Interviewer: This site on the gammaproteobacterial protein ElaA mixes greasy side chains with acids, an arginine and a histidine. A nanobody has to cover the former without stranding the polar groups away from water.

The target is: MDKGNRVRWENVAFAELTLERLYELLRLRVDVFVVEQACAYPELDGKDTLPETRHLLGLDAEGQIIAYARVLAPGVSYPQASIGRVIVAESARGGGVAKLLMQQAIAIAKQAWPGRGIQIGAQEHLRQFYQDLGFRSVSEVYLEDGIPHLDMLLKD

The starting nanobody is: EVQLVESGGGLVQPGGSLRLSCAASGRSISDYTMGWFRQAPGQEREFVALIYRDDGSTDYSDSAKGRFTISRDNAKNTVYLQMNSLKPEDTGVYFCAANSYEDLNRWYWGQGTQVTVSS

Predicted structure:
Amino acid sequence: MDKGNRVRWENVAFAELTLERLYELLRLRVDVFVVEQACAYPELDGKDTLPETRHLLGLDAEGQIIAYARVLAPGVSYPQASIGRVIVAESARGGGVAKLLMQQAIAIAKQAWPGRGIQIGAQEHLRQFYQDLGFRSVSEVYLEDGIPHLDMLLKD
Amino acid sequence: EVQLVESGGGLVQPGGSLRLSCAASGRSISDYTMGWFRQAPGQEREFVALIYRDDGSTDYSDSAKGRFTISRDNAKNTVYLQMNSLKPEDTGVYFCAANSYEDLNRWYWGQGTQVTVSS
């Protein structure tokens, strides 16, 4: 039984976000990627507002964001589509939500841009997790924020 | 939420040894890939060693390989870093960190412990 079936998934464009929801998701991203990871960088990078960008939200029963991914069109970050800014809230941990989030994000990219492939920058220790989803390594290992990474590609 | 507290840092002479400990609470370390990272003044934080959740295999940065050993004791909920043949370049704040695929890119960090290698 899929324990993640209690998550309500929403796939929205920037223009479909309410101001409150936009603030909530950006606050979550900044809290996770800048504050918790102690990594200063321009987290708001101008890609959130592009018309083809998809904001994938996982919501709990109370409507709180407990999972998030940003799906970018081909040519924005890579020649392929890409998935980034992936978050699973600690409260959602252990229910298979990380896998479901990535499956939803992959489905969004394949539907929107069929045949264009999907590229991600993956933390190396998660390589097997992404390989099980169909990604394969396409770069050497490099450091980002002091953590080993590699680029991975899913062809469709 | 897993919480991590490092200890065992200090002042040591070049060529010396030091053992760092990372005590975890709130969750079992058996659920995580555990790591040690370090940060020298004016530098970005960098990985030193990882011990993988699933099979207990280890990975080391080039600078740590052959000198440092990461290990864990699940019964004590503690991760260790044995540092041998210390060099002045090893000086920095050492952080314990935890991640699993359930967390994706989100690491949980300790407060750090200072290691100073100096004559």

How are changes to it judged?

Designer: Every structure and outcome is a computed prediction, with nothing measured in a lab. Each candidate changes the nanobody and is compared with the working design, the best so far. Numbering runs sequentially along each chain rather than following an antibody scheme.

Interviewer: In the binder's CDR3 loop, R106 lies against target V32 and forms a salt bridge with E36. Does R106M retain, exceed or fall short of the starting design's binding?

Designer: It falls short in the prediction. Methionine touches target V32 and R93 but cannot pair with E36, and binder R27 also loses its salt bridge to target E90. The lost charge pairing probably explains the cost.

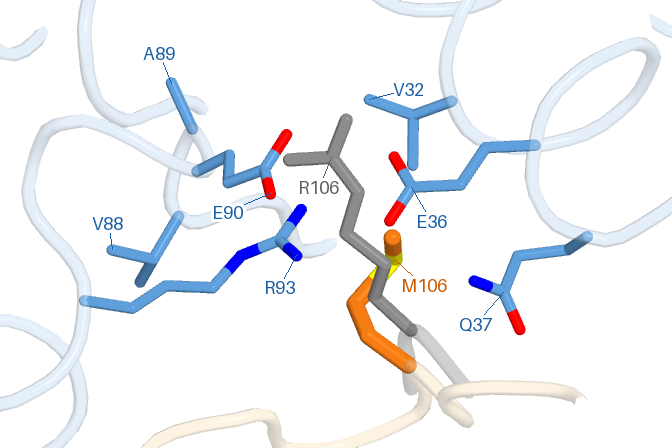
R106M is shown near target V32, E36 and R93, with the old side chain gray, the new one orange and target residues blue. Each close-up shows one of several predicted models, with close polar atoms joined by dashes; only those that persist from model to model count as bonds in the text.

Interviewer: Also in CDR3, N99 rests against target H125 and hydrogen-bonds to it. Does N99F improve binding, or is it a liability?

Designer: It's a severe predicted liability. No reliable bound arrangement emerges, so I can only infer that a bulky ring unable to make that bond fits poorly beside the histidine.

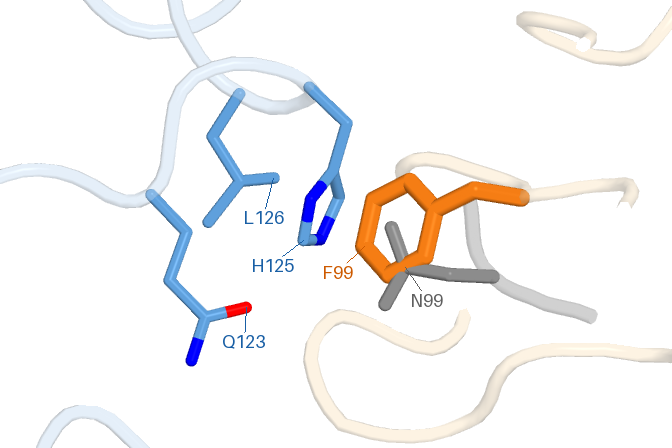
N99F is shown with target Q123, H125 and L126.

Interviewer: Binder N105 touches target Q123 and bonds to it through its backbone. I wonder whether N105V makes a weaker binder.

Designer: Yes, weaker as modelled. Valine keeps those contacts and adds target F33 and V86, but binder R27 loses its salt bridge and binder Y32 leaves target R93. The extra greasy contact may come at the expense of fit elsewhere.

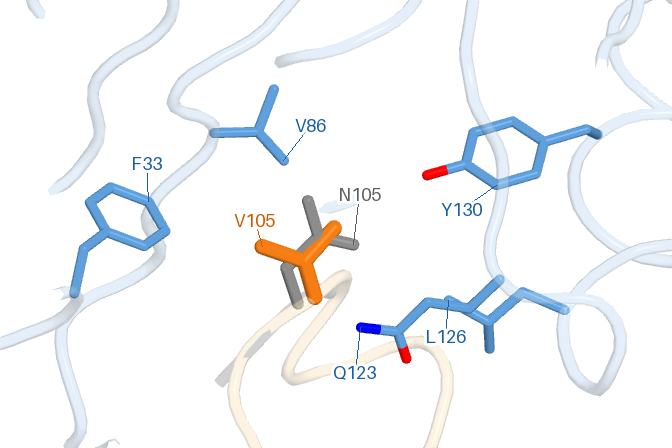
N105V is shown with target F33, V86 and Q123.

Interviewer: Y101 in CDR3 leans on target F129. How does Y101V compare with the working design?

Designer: It exceeds it in predicted binding and is carried forward. Valine touches both L126 and F129 on a target helix, suggesting that a compact, branched side chain nestles there better than a long aromatic one.

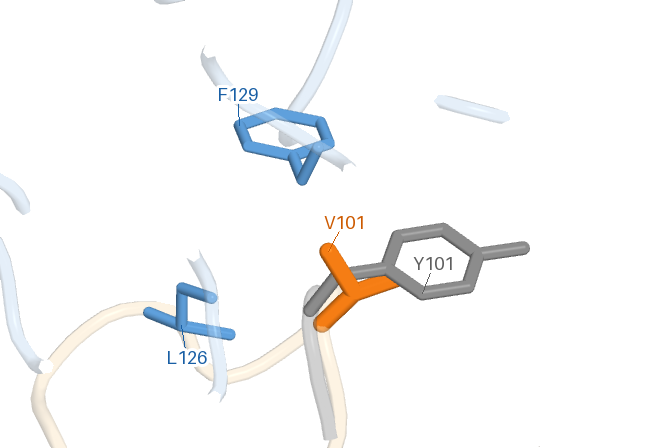
Y101V is shown with target L126 and F129.

Interviewer: In this working design, binder Y108 hydrogen-bonds to target E90. Is Y108N an improvement or a liability?

Designer: Neither; it's predicted to be neutral, and tyrosine stays. Asparagine makes no lasting target contact, so that bond seems to contribute little.

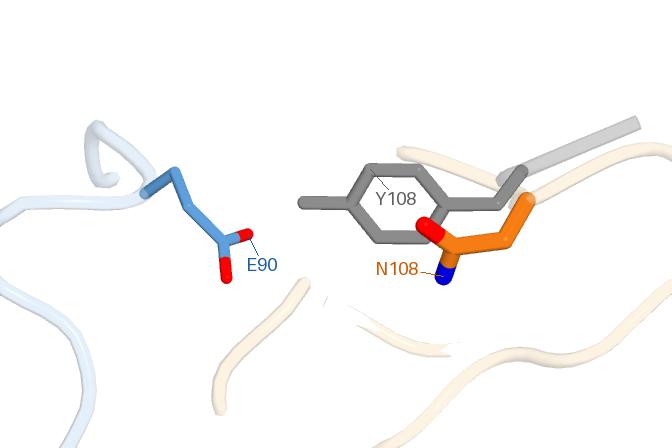
Y108N is shown with target E90.

Interviewer: R27 in CDR1 pairs with target E90 and touches R93. Binder L104 contacts target V86, A98 and F129, while binder W107 bonds to target Q37 and Q123 and lies against H125 and I147. Would R27E/L104Y/W107Q weaken binding?

Designer: Yes, it's predicted to be far weaker, with no dependable placement on the target. Crowding at the leucine's position or losing the tryptophan's broad face could be responsible, as could the charge reversal. This candidate cannot separate them.

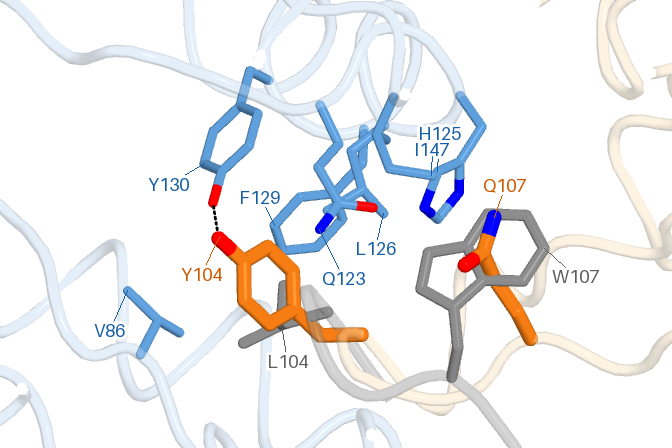
L104Y and W107Q are shown with target V86, Q123, H125, F129 and I147.

Interviewer: Back to binder Y108 and its bond to target E90. Does Y108F retain the working design's binding, exceed it or fall short?

Designer: It retains it, by the prediction, and isn't adopted. Phenylalanine lacks the hydroxyl and has no persistent target contact. Both replacements here suggest that the bond is dispensable.

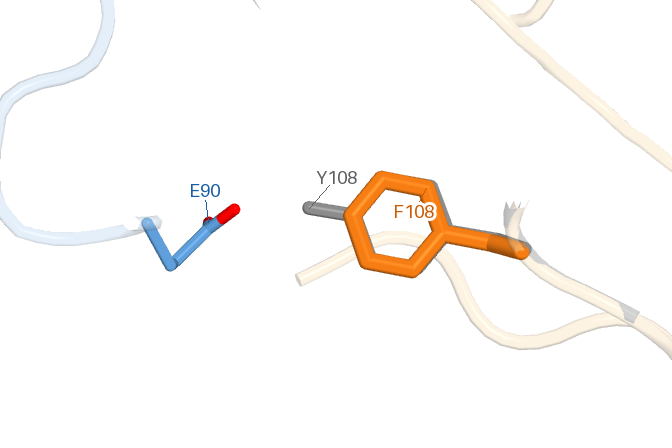
Y108F is shown with target E90.

Interviewer: Binder T33 and Y52, in CDR1 and CDR2, both touch target H125, and the tyrosine bonds to target E124. Binder N105 meets target Q123. Does T33K/Y52R/N105D help or hurt?

Designer: It hurts predicted binding badly. Lysine touches and bonds to target H125, and the aspartate's backbone bonds to target Q123, but arginine finds no stable partner. Binder F47 also loses target L143. Removing the ring or adding positive charges near the histidine might be responsible, though no change is isolated.

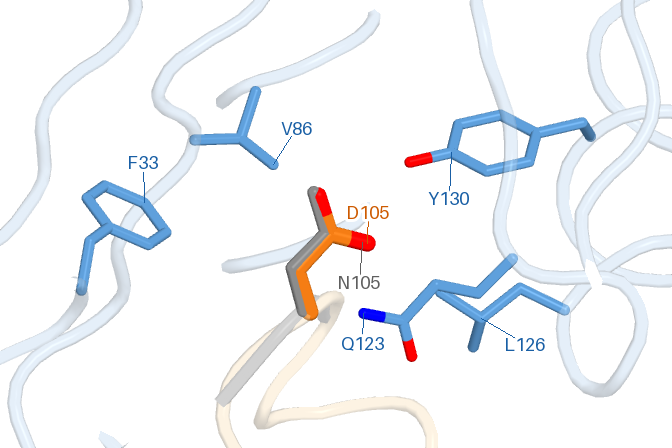
N105D is shown with target F33, V86 and Q123.

Interviewer: Binder R27 pairs with target E90, binder Y32 bonds to target R93, and binder W107 spans target Q37, Q123, H125 and I147. Can you tell me whether R27W/Y32D/W107S makes a weaker binder?

Designer: Yes, a much weaker one in the prediction, with no trustworthy complex to inspect. Serine cannot cover what tryptophan does, but the CDR1 changes could matter just as much.

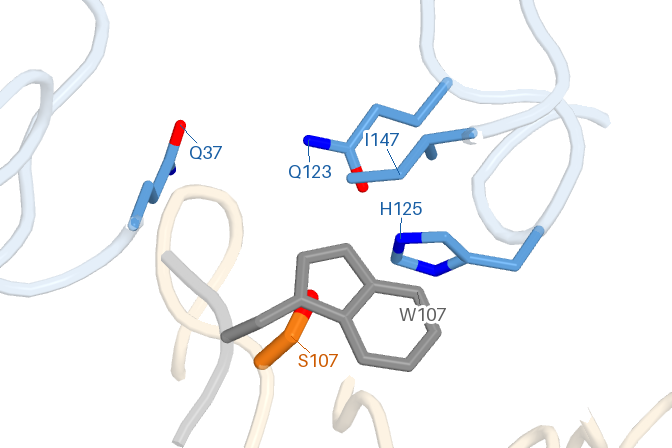
W107S is shown with target Q37, Q123, H125 and I147.

Interviewer: Binder L104 sits among target V86, A98 and F129. Does L104D alone match, exceed or fall short of the working design?

Designer: It falls far short in predicted binding, and the nanobody has no convincing placement. The likely reason is that burying a carboxylate among nonpolar groups strips away its water and offers nothing in return.

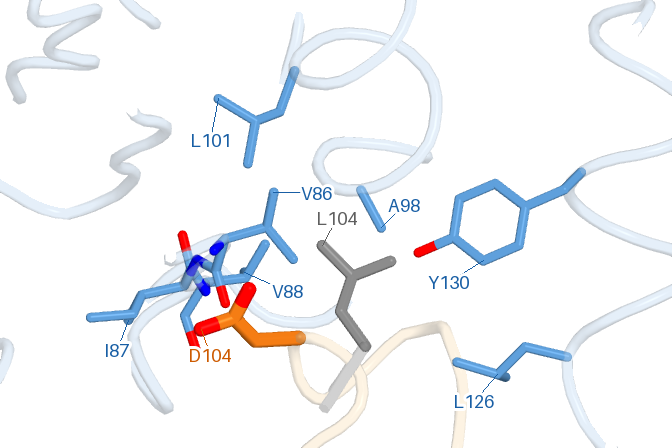
L104D is laid onto the earlier design's pose, with target V86, V88 and A98.

Interviewer: Binder D103 forms a salt bridge with target R93, close to the like charge of target E90. Is D103E a gain or a liability?

Designer: It's a predicted gain and joins the working design. Glutamate keeps the bridge and now touches target E90, although their charges remain close and binder R106 loses a bond to target V88's backbone. The extra carbon may let the bridge form more comfortably.

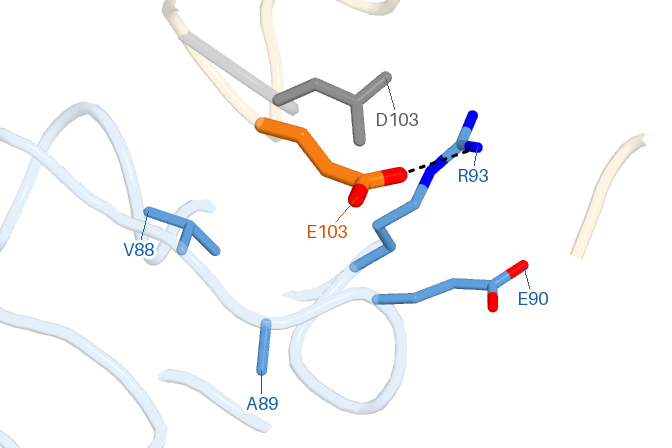
D103E is shown with target V88, E90 and R93.

Interviewer: Binder E102 bonds to the backbone of target G94. Binder R27 still pairs with target E90, and binder W107 meets target Q37, Q123 and H125. I wonder whether R27W/E102Y/W107Q weakens binding.

Designer: Yes, greatly, as computed, leaving no credible bound arrangement. Every candidate so far that replaces binder R27 and W107 together fares this way. That suggests at least one matters, but each also carries another change.

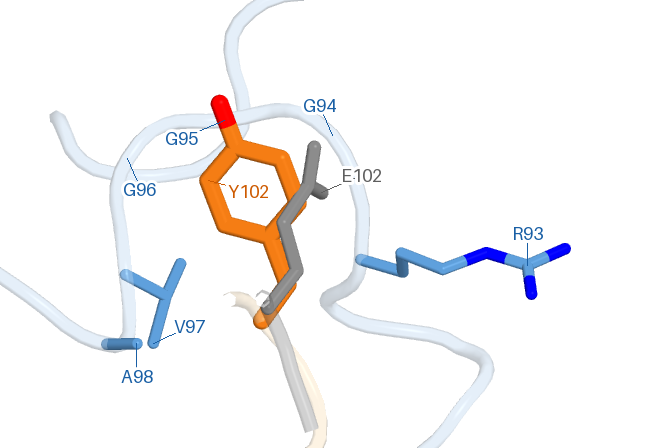
E102Y is shown with target R93, G94 and A98.

Interviewer: Binder Y52 rests on target H125. Where does Y52F stand against the working design?

Designer: It retains about the same predicted binding, so the working design stands. Phenylalanine touches target E124 and H125, which suggests that the ring is enough without its hydroxyl.

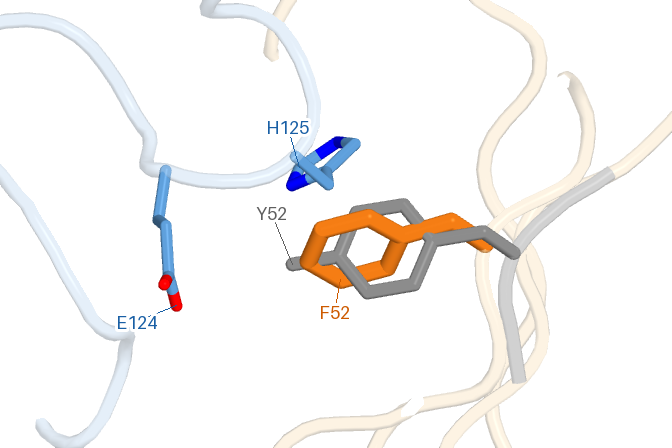
Y52F is shown with target E124 and H125.

Interviewer: Binder N105 lies against target Q123. Does N105D by itself improve binding, or is it a liability?

Designer: It improves predicted binding and is kept. Aspartate holds that contact and adds a backbone bond to the same glutamine. Valine makes that bond too, so the contacts don't explain the gain. The result does suggest that the trouble in T33K/Y52R/N105D comes from the other changes, although the working design now also has D103E.

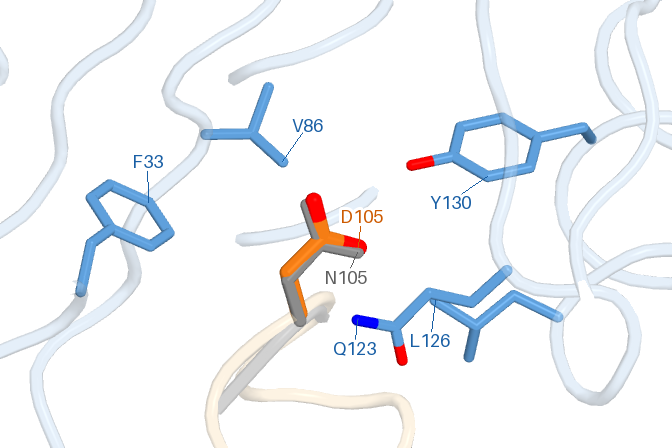
N105D is shown with target F33, V86, Q123 and Y130.

Interviewer: Binder Y52 and N99 both touch target H125, the asparagine with a hydrogen bond, while binder R53 has no regular partner. Would Y52F/R53Q/N99S make a weaker binder?

Designer: Not weaker; predicted to be stronger, in fact, and all three are carried forward. Serine keeps the bond to target H125, phenylalanine touches target E124 and H125, and glutamine makes no lasting contact. Binder T33 now bonds to the histidine as well, while binder W107 loses its backbone bond to target Q37. A smaller residue at 99 may let the histidine settle in, which would fit the N99F result, but the credit belongs to the combination.

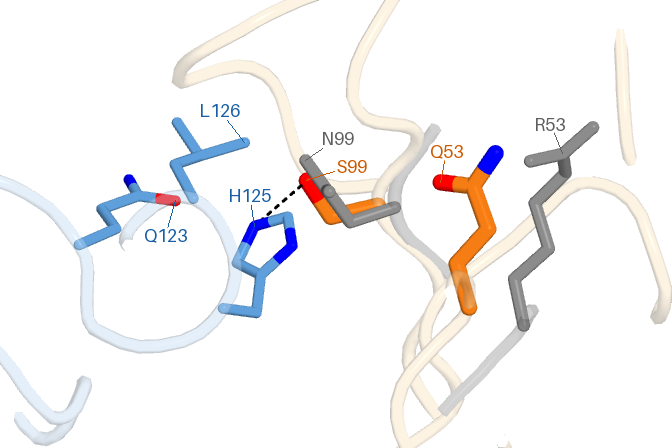
N99S and R53Q are shown with target Q123, H125 and L126.

Interviewer: Binder S100 hydrogen-bonds to target R93. Does S100E retain, exceed or fall short of the working design's binding?

Designer: It falls short as modelled. Glutamate gains a salt bridge to target R93, but binder Y32 loses its hold on that arginine, and binder R27 loses its bridge to target E90. The new pair seems to disrupt a network worth more than itself.

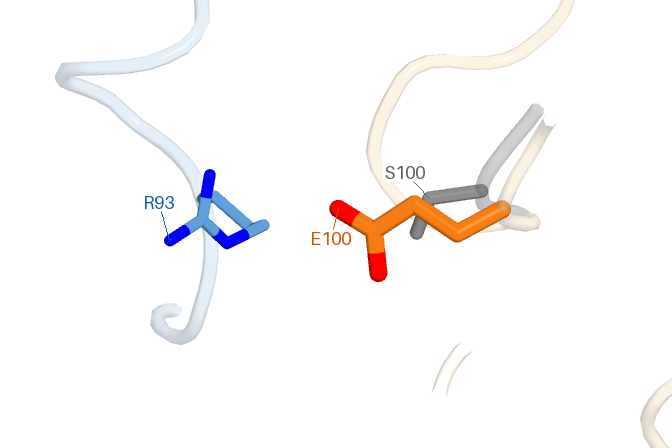
S100E is shown with target R93.

Interviewer: Which design comes out best overall?

Designer: The one carrying Y52F/R53Q/N99S/Y101V/D103E/N105D. Its predicted binding is far better than the starting design's, and its interface is modelled with confidence.

Its sequence is: EVQLVESGGGLVQPGGSLRLSCAASGRSISDYTMGWFRQAPGQEREFVALIFQDDGSTDYSDSAKGRFTISRDNAKNTVYLQMNSLKPEDTGVYFCAASSVEELDRWYWGQGTQVTVSS

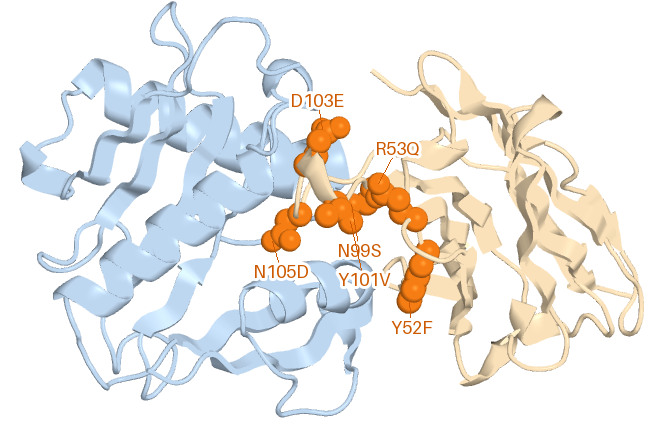
The whole final complex is shown with the target pale blue, the binder pale orange and side chains that differ from the start as orange spheres.

Interviewer: So what does this target want from a binder?

Designer: The predictions favor a CDR3 with compact nonpolar side chains flanked by polar ones. Binder V101 meets target L126 and F129, and binder L104 meets target V86, V88, A98 and F129. Around them, they favor glutamate at binder 103 for target R93, arginine at 106 for target E36, and aspartate at 105 beside target Q123.

Target H125 is best served by small hydrogen-bonding residues at binder 33 and 99, with aromatic rings at 52 and 107. Binder R27 and W107 look worth keeping, though neither is changed alone. Framework F37 and F47 cover target L143, I147 and P148 but are untested, while binder 108 tolerates both replacements.

The predictions argue against an acid at binder 104, a bulky ring at 99, valine at 105 and methionine at 106. They also favor serine over glutamate at 100, where an added salt bridge appears to displace contacts already in place.